# Mutating a minibinder against a DUF1893 protein

The target is a DUF1893 domain-containing protein from an Oscillospiraceae bacterium.

Target sequence: MKATEKAKSLLRDKVTFAAVSENEIYTSEKRGVAPILEKIDSDPEFFNGASVADRVIGKAAAMLLEKYGVAEIYAQVTSEYAIAYLNDKNVGFTYDKRVDHIINRDGTDMCPMEKTVLHISDANEGEKLIRNKIKSMMKG

Starting binder: MSEILEEVKEFLRKRKIDNVIPESIPLSDDDFLFLVDVKNEDGSIKGYTEFESKNIEEVIKRIENILKQ

The two are predicted to dock like this:
């Protein structure tokens, strides 16, 4: 089974994120950039060459995965901003459903990570802004 | 549970709202994943959110927030 097909098959039940490398399978029930950042923090080389499947991929997640060397991404739902970002990158990208933008879970505004990187093209800057935004949201 | 989804659909129908399309997928336990599309006039999807919930009041509140956008 190809790594992409394996990662996709792991998106069931409560699993929302799956990544397959040559040596390891990583899954999470967390959403957004959280599973990506948590894995990067524990193993910064993990995503290099990996195949990722996620329920919902926005631009922030796409930027982090691309920066850390992901080979392929499958998303059940993705935004126009993620598509535009990945269009000129060496990342295989497939998705079932395209939307103009992702709304936050409360329905009140655009997803905060999407807003944070909306106009950012440099992935190093993107990661800094994403991490700073998360830190500010955790402090309340 | 399909009953919460049907009540949400009825809530929207009574208000003549046809551009907000909810669906649900059962999760383990008593929980459901709700998937909500907001459509453009041309049928493409303007906005999307998803969330887990087990109660109608929570779901309706989030739908009401979306309608204010």
């Amino acid at each position: 089974m190809k790594a992409t097909e394996k990662a996709k098959s792991l998106l069931r039940d409560k699993v929302t994120f799956a990544a397959v490398s040559e040596n390891e399978i990583y899954t999470s029930e967390k959403r957004g950039v959280a599973p990506i950042l948590e894995k990067i923090d524990s193993d910064p080389e993990f995503f290099n060459g990996a195949s990722v499947a996620d329920r919902v991929i926005g631009k922030a997640a796409a930027m982090l995965l691309e920066k850390y060397g992901v080979a392929e991404i499958y998303a059940q739902v993705t935004s126009e901003y993620a598509i535009a970002y990945l269009n000129d990158k060496n990342v295989g990208f497939t998705y079932d459903k395209r939307v103009d933008h992702i709304i936050n879970r409360d329905g009140t505004d655009m997803c905060p990570m999407e807003k944070t990187v909306l106009h950012i093209s440099d992935a190093n800057e993107g990661e800094k802004l994403i991490r700073n935004k998360i830190k500010s949201m955790m402090k309340g | 549970m399909s009953e919460i989804l049907e009540e949400v659909k009825e809530f929207l129908r009574k208000r003549k709202i046809d551009n907000v399309i909810p669906e649900s997928i059962p999760l383990s336990d008593d929980d459901f994943l709700f998937l909500v599309d907001v459509k453009n006039e041309d049928g493409s999807i303007k906005g999307y959110t998803e969330f887990e919930s087990k109660n109608i009041e929570e779901v309706i509140k989030r739908i009401e927030n979306i309608l204010k956008q």

All structures and binding effects here are computed rather than measured, and may be mistaken.

## Step 1: D29→S, G47→Y, E50→Y

With D29→S, G47→Y and E50→Y, the binder ranks far worse than the starting design, which remains the template. The complex can no longer be modelled reliably. Binder E50, on strand 3, forms salt bridges with target R31 and R55 and rests against V56; tyrosine lacks its charge. The other tyrosine may crowd target H101 and I103, which binder G47 only grazes. Loop residue D29 has no lasting contact to lose. No single mutation can be blamed.

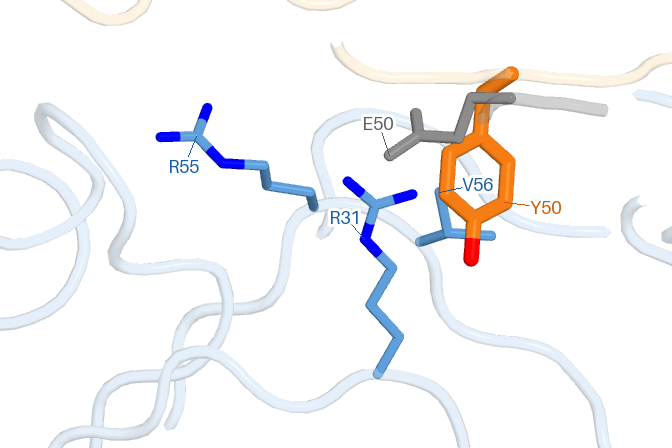
E50→Y beside target R31, R55 and V56, with the old side chain gray, the new one orange and target residues blue. Dashes in these pictures mark polar contacts in a single prediction; a bond that most other predictions lack is treated as absent in the text.

## Step 2: R62→K

R62→K leaves the ranking about the same and is not kept. The arginine, on the binder's second helix, lies against target D106. Lysine keeps that contact, adding a salt bridge to D106 and a hydrogen bond to the backbone of target R105. Either long, positive side chain appears to suit this acidic neighbor.

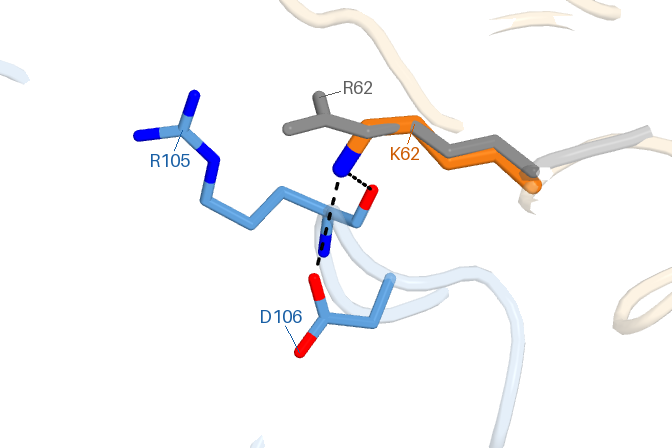
R62→K with target R105 and D106.

## Step 3: L27→Y

The L27→Y variant ranks level with the template, which stays. On the binder's first strand, leucine brushes target D13, whereas tyrosine leans on target K14. The ring finds a surface to cover, but without a predicted benefit.

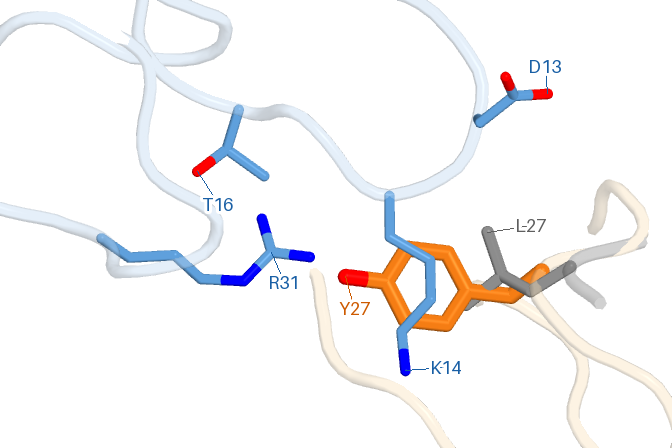
L27→Y among target D13, K14, T16 and R31.

## Step 4: G47→Y, E50→P, R62→Q

Together, G47→Y, E50→P and R62→Q rank far worse and are discarded. As in step 1, no dependable binding mode emerges. Proline removes the charge facing target R31 and R55 and fits poorly within a strand, while glutamine removes the charge beside target D106. Both steps alter binder G47 and E50, so suspicion falls on these positions without separating them.

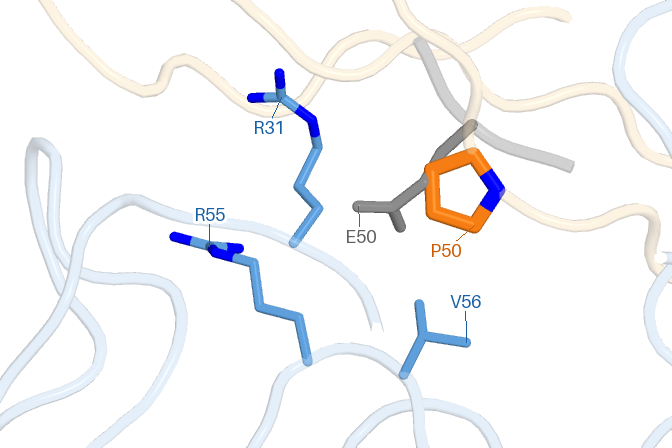
E50→P near target R31, R55 and V56.

## Step 5: E52→D

E52→D ranks better and becomes the template. Aspartate is one methylene shorter than glutamate, yet preserves this strand 3 position's salt bridge with target R31. Elsewhere, binder L27 settles against target D13 and K14, and the backbone of binder S28 hydrogen-bonds to D13. The shorter side chain may let the binder sit closer to that loop.

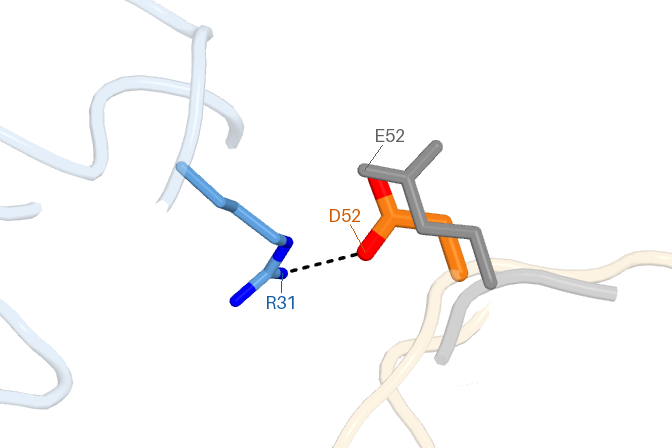
E52→D with target R31.

## Step 6: E6→K, L35→M, E41→P

The combination E6→K, L35→M and E41→P also ranks better, and all three mutations enter the template. Binder positions 6, in the first helix, and 41, in a loop, make no sustained target contact before or after. On strand 2, M35 just reaches target R55, which leucine does not. Proline might stiffen its loop, but the contacts explain little and no mutation can take sole credit.

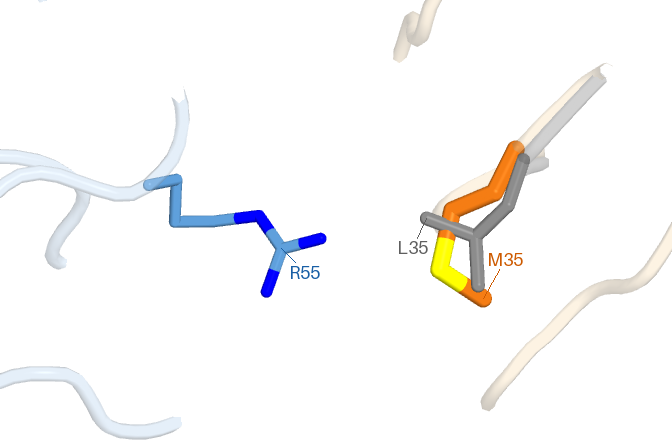
L35→M near target R55.

## Step 7: L5→E, D37→T, I45→L

Introducing L5→E, D37→T and I45→L makes the design rank worse, so the template stands. Binder D37, on strand 2, has a salt bridge with target K97, which neutral threonine merely skims. In the following loop, L45 reproduces isoleucine's packing against target K97 and V99 and its backbone hydrogen bond with D100. Helix position 5 stays out of the interface.

Binder K46 gains a backbone bond to target D100, and binder Y48 reaches target R55 and V56, but L27 and S28 lose contacts with the target's D13–K14 loop.

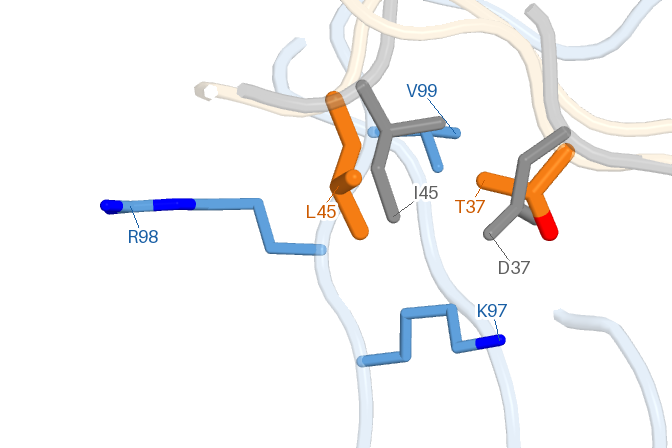
I45→L and D37→T beside target K97, R98 and V99.

## Step 8: I45→L

On its own, I45→L ranks about the same and is not adopted. Leucine again preserves the contacts with target K97, V99 and D100, and the gains from binder K46 to target D100 and binder Y48 to target V56 recur. Either hydrophobic isomer seems acceptable, which points to the other mutations as the cause in step 7.

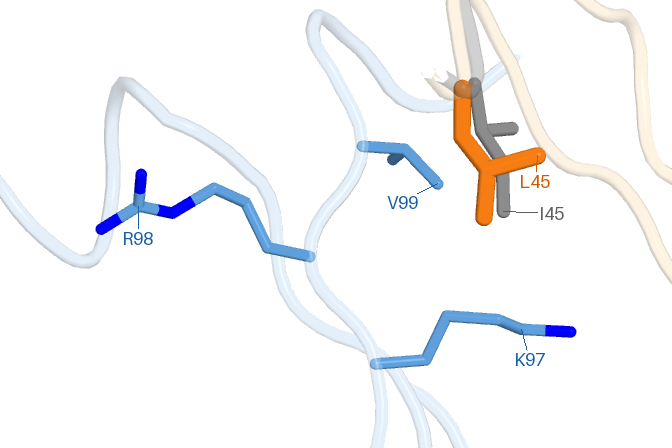
I45→L beside target K97, R98 and V99.

## Step 9: T49→Y

T49→Y ranks far worse, leaving the template unchanged. On binder strand 3, threonine touches target I103 and hydrogen-bonds to the backbone of I103 and N104. Tyrosine lies against target I103 and G107 but loses those bonds, probably because its hydroxyl sits too far out. Binder Y48 gains a hydrogen bond to target R55, while L27 and S28 give up contacts with the target's D13–K14 loop.

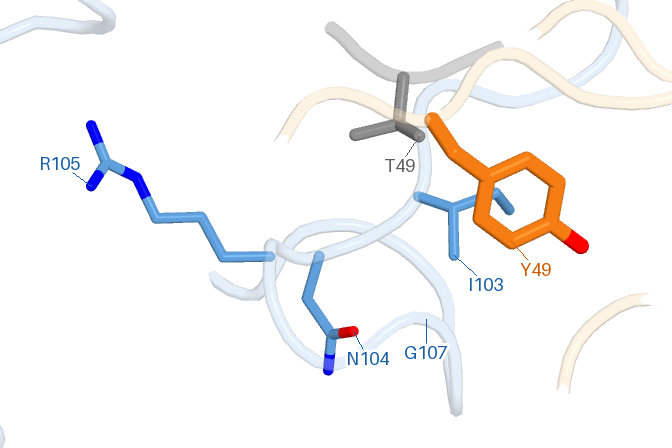
T49→Y among target I103, N104, R105 and G107.

## Step 10: D29→E

Lengthening a binder loop residue with D29→E gives a design that ranks worse and is dropped. In the current template, D29 forms a salt bridge with target K14. Glutamate carries the same charge but finds no stable partner, and binder L27 and S28 lose their hold on target D13. Side-chain length evidently matters along with charge.

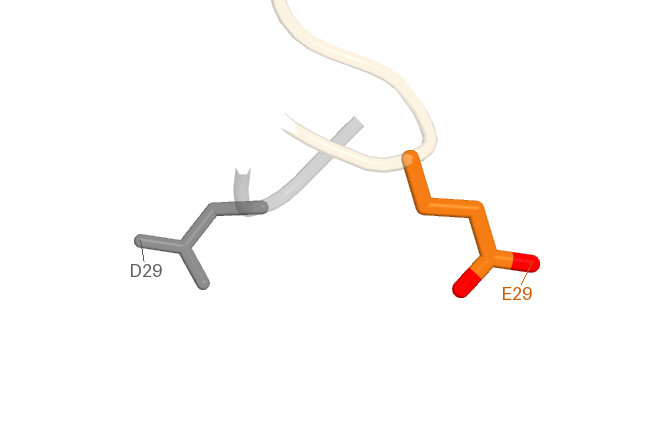
D29→E, with the old binder overlaid on the new pose and no target residue near enough to draw.

## Step 11: K39→E

The charge reversal K39→E makes little difference to the ranking and is not retained. Neither side chain at this binder strand 2 position engages the target, which probably explains the tolerance. Binder I45 loses its contact with target K97 at no evident cost.

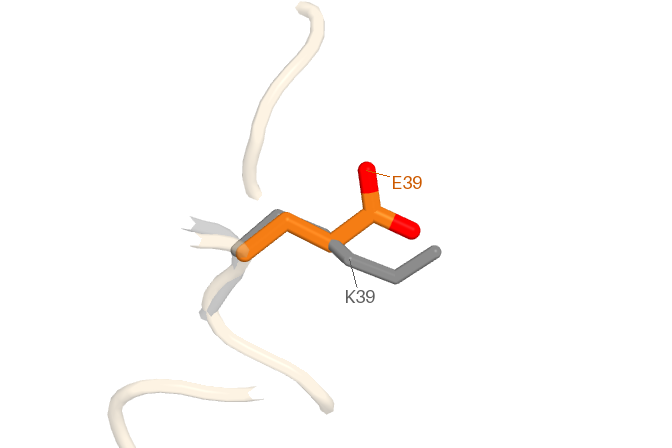
K39→E, with no target residue near enough to draw.

## Step 12: P26→K, D37→T, I45→L

A binder carrying P26→K, D37→T and I45→L ranks worse than the template and is set aside. Position 26, on strand 1, has no lasting target contact in either form, and L45 behaves as before. Binder T37 now hydrogen-bonds to target K97, a likely weaker substitute for the salt bridge. Binder L27 and S28 again let go of target D13.

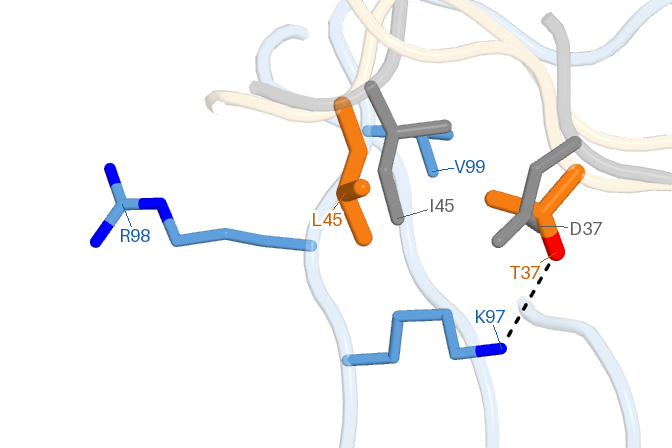
I45→L and D37→T with target K97, R98 and V99.

## Step 13: D37→T, I45→L, I60→V

D37→T, I45→L and I60→V likewise rank worse and are not carried forward. Binder position 60, in helix 2, makes no steady contact either way. T37 hydrogen-bonds to target K97, and binder E23 picks up a salt bridge with that lysine, but contacts with the target's D13–K14 loop are lost.

Steps 7, 12 and 13 share D37→T and I45→L. Since I45→L alone is neutral, losing the aspartate is the likeliest cause, although D37→T is never tested alone.

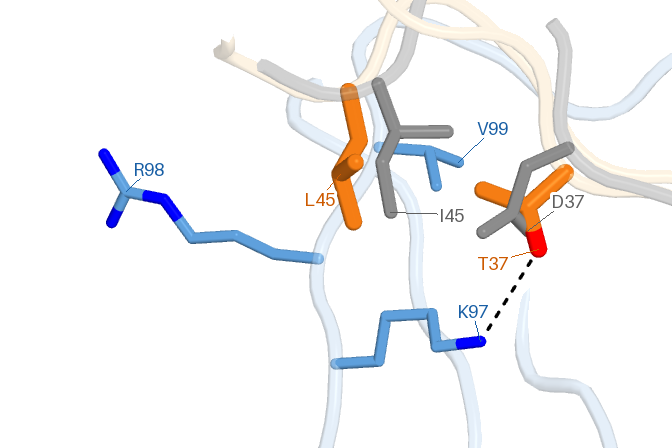
I45→L and D37→T next to target K97, R98 and V99.

## Step 14: L33→A

After L33→A, the design ranks far worse, and the template is retained. Leucine on binder strand 2 presses against target R55, whose long side chain offers some nonpolar surface. With alanine, the binder cannot be placed with confidence. The methyl group is presumably too small to cover the arginine or support the surrounding binder structure.

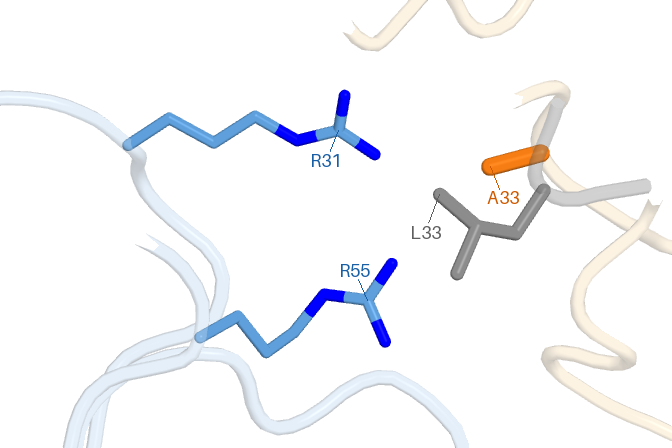
L33→A near target R31 and R55.

## Step 15: L27→Q, S28→H, D31→W

The set L27→Q, S28→H and D31→W ranks worse and is not kept. In the template, binder L27 rests against target D13 and K14, S28 hydrogen-bonds to D13 through backbone and side chain, and D31 on strand 2 forms a salt bridge with K14. Glutamine and histidine only graze D13, and tryptophan finds no partner. Any of these losses could contribute.

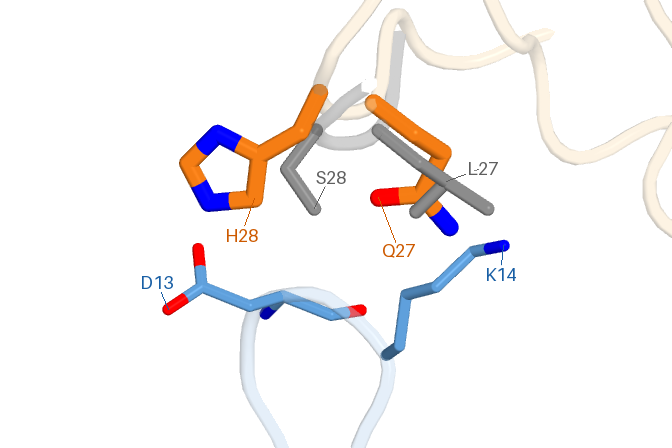
S28→H and L27→Q beside target D13 and K14.

## Step 16: D31→E, F51→W, Q69→K

With D31→E, F51→W and Q69→K, the binder ranks far worse, so the template holds. Binder E31 keeps the salt bridge to target K14, and W51 on strand 3 touches target R105 as lightly as phenylalanine does. At the binder's C-terminus, lysine loses glutamine's hydrogen bond to the backbone of target G107 and only brushes T108. Binder L27 loses target K14, and S28 loses target D13. These losses may add up, but the responsible mutation is unknown.

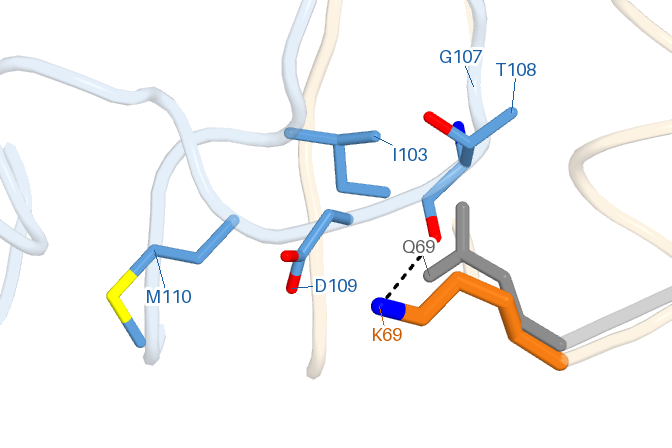
Q69→K near target I103, G107, T108, D109 and M110.

## The resulting design

The best design is the template from step 6, carrying E6→K, L35→M, E41→P and E52→D. It ranks better than the start, and its interface is predicted with confidence.

Final binder: MSEILKEVKEFLRKRKIDNVIPESIPLSDDDFLFMVDVKNPDGSIKGYTEFDSKNIEEVIKRIENILKQ

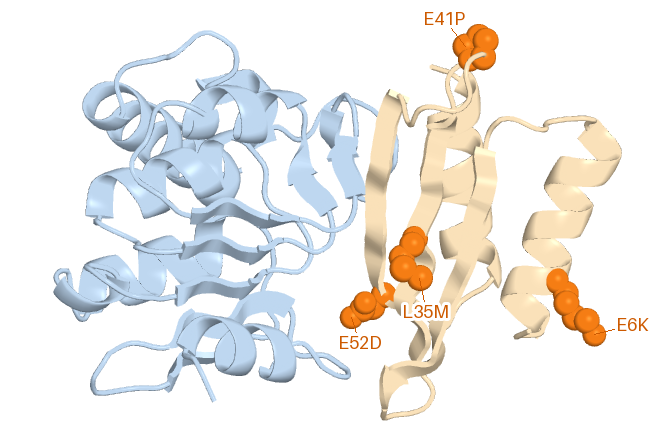
The final complex, with the target pale blue, the binder pale orange and side chains that differ from the start as orange spheres.

## What this target wants from a binder

The predictions favor a binder strand paired with the target's H101–I103 strand through the backbones of K46 and Y48. Binder Y48 and an isoleucine or leucine at 45 cover the patch around target V99. A small hydroxyl side chain at binder position 49 reaches the target backbone, and leucine at 33 covers target R55.

Around this core, the models favor acids facing the target's basic residues: binder E50 against R31 and R55, D52 against R31, D37 against K97, and D29 and D31 against K14. Aspartate is preferred to glutamate at 29 and 52. Binder L27 and S28 hold the target's D13–K14 loop, where contacts are lost in many lower-ranking designs. Arginine or lysine at binder position 62 suits target D106, while binder N65, I66 and Q69 meet the loop around target G107.

The predictions argue against shrinking binder L33, placing tyrosine at 49 or lengthening D29. Less certainly, because these mutations occur only in combinations, they also discourage enlarging G47 or removing the charge from D37 or E50.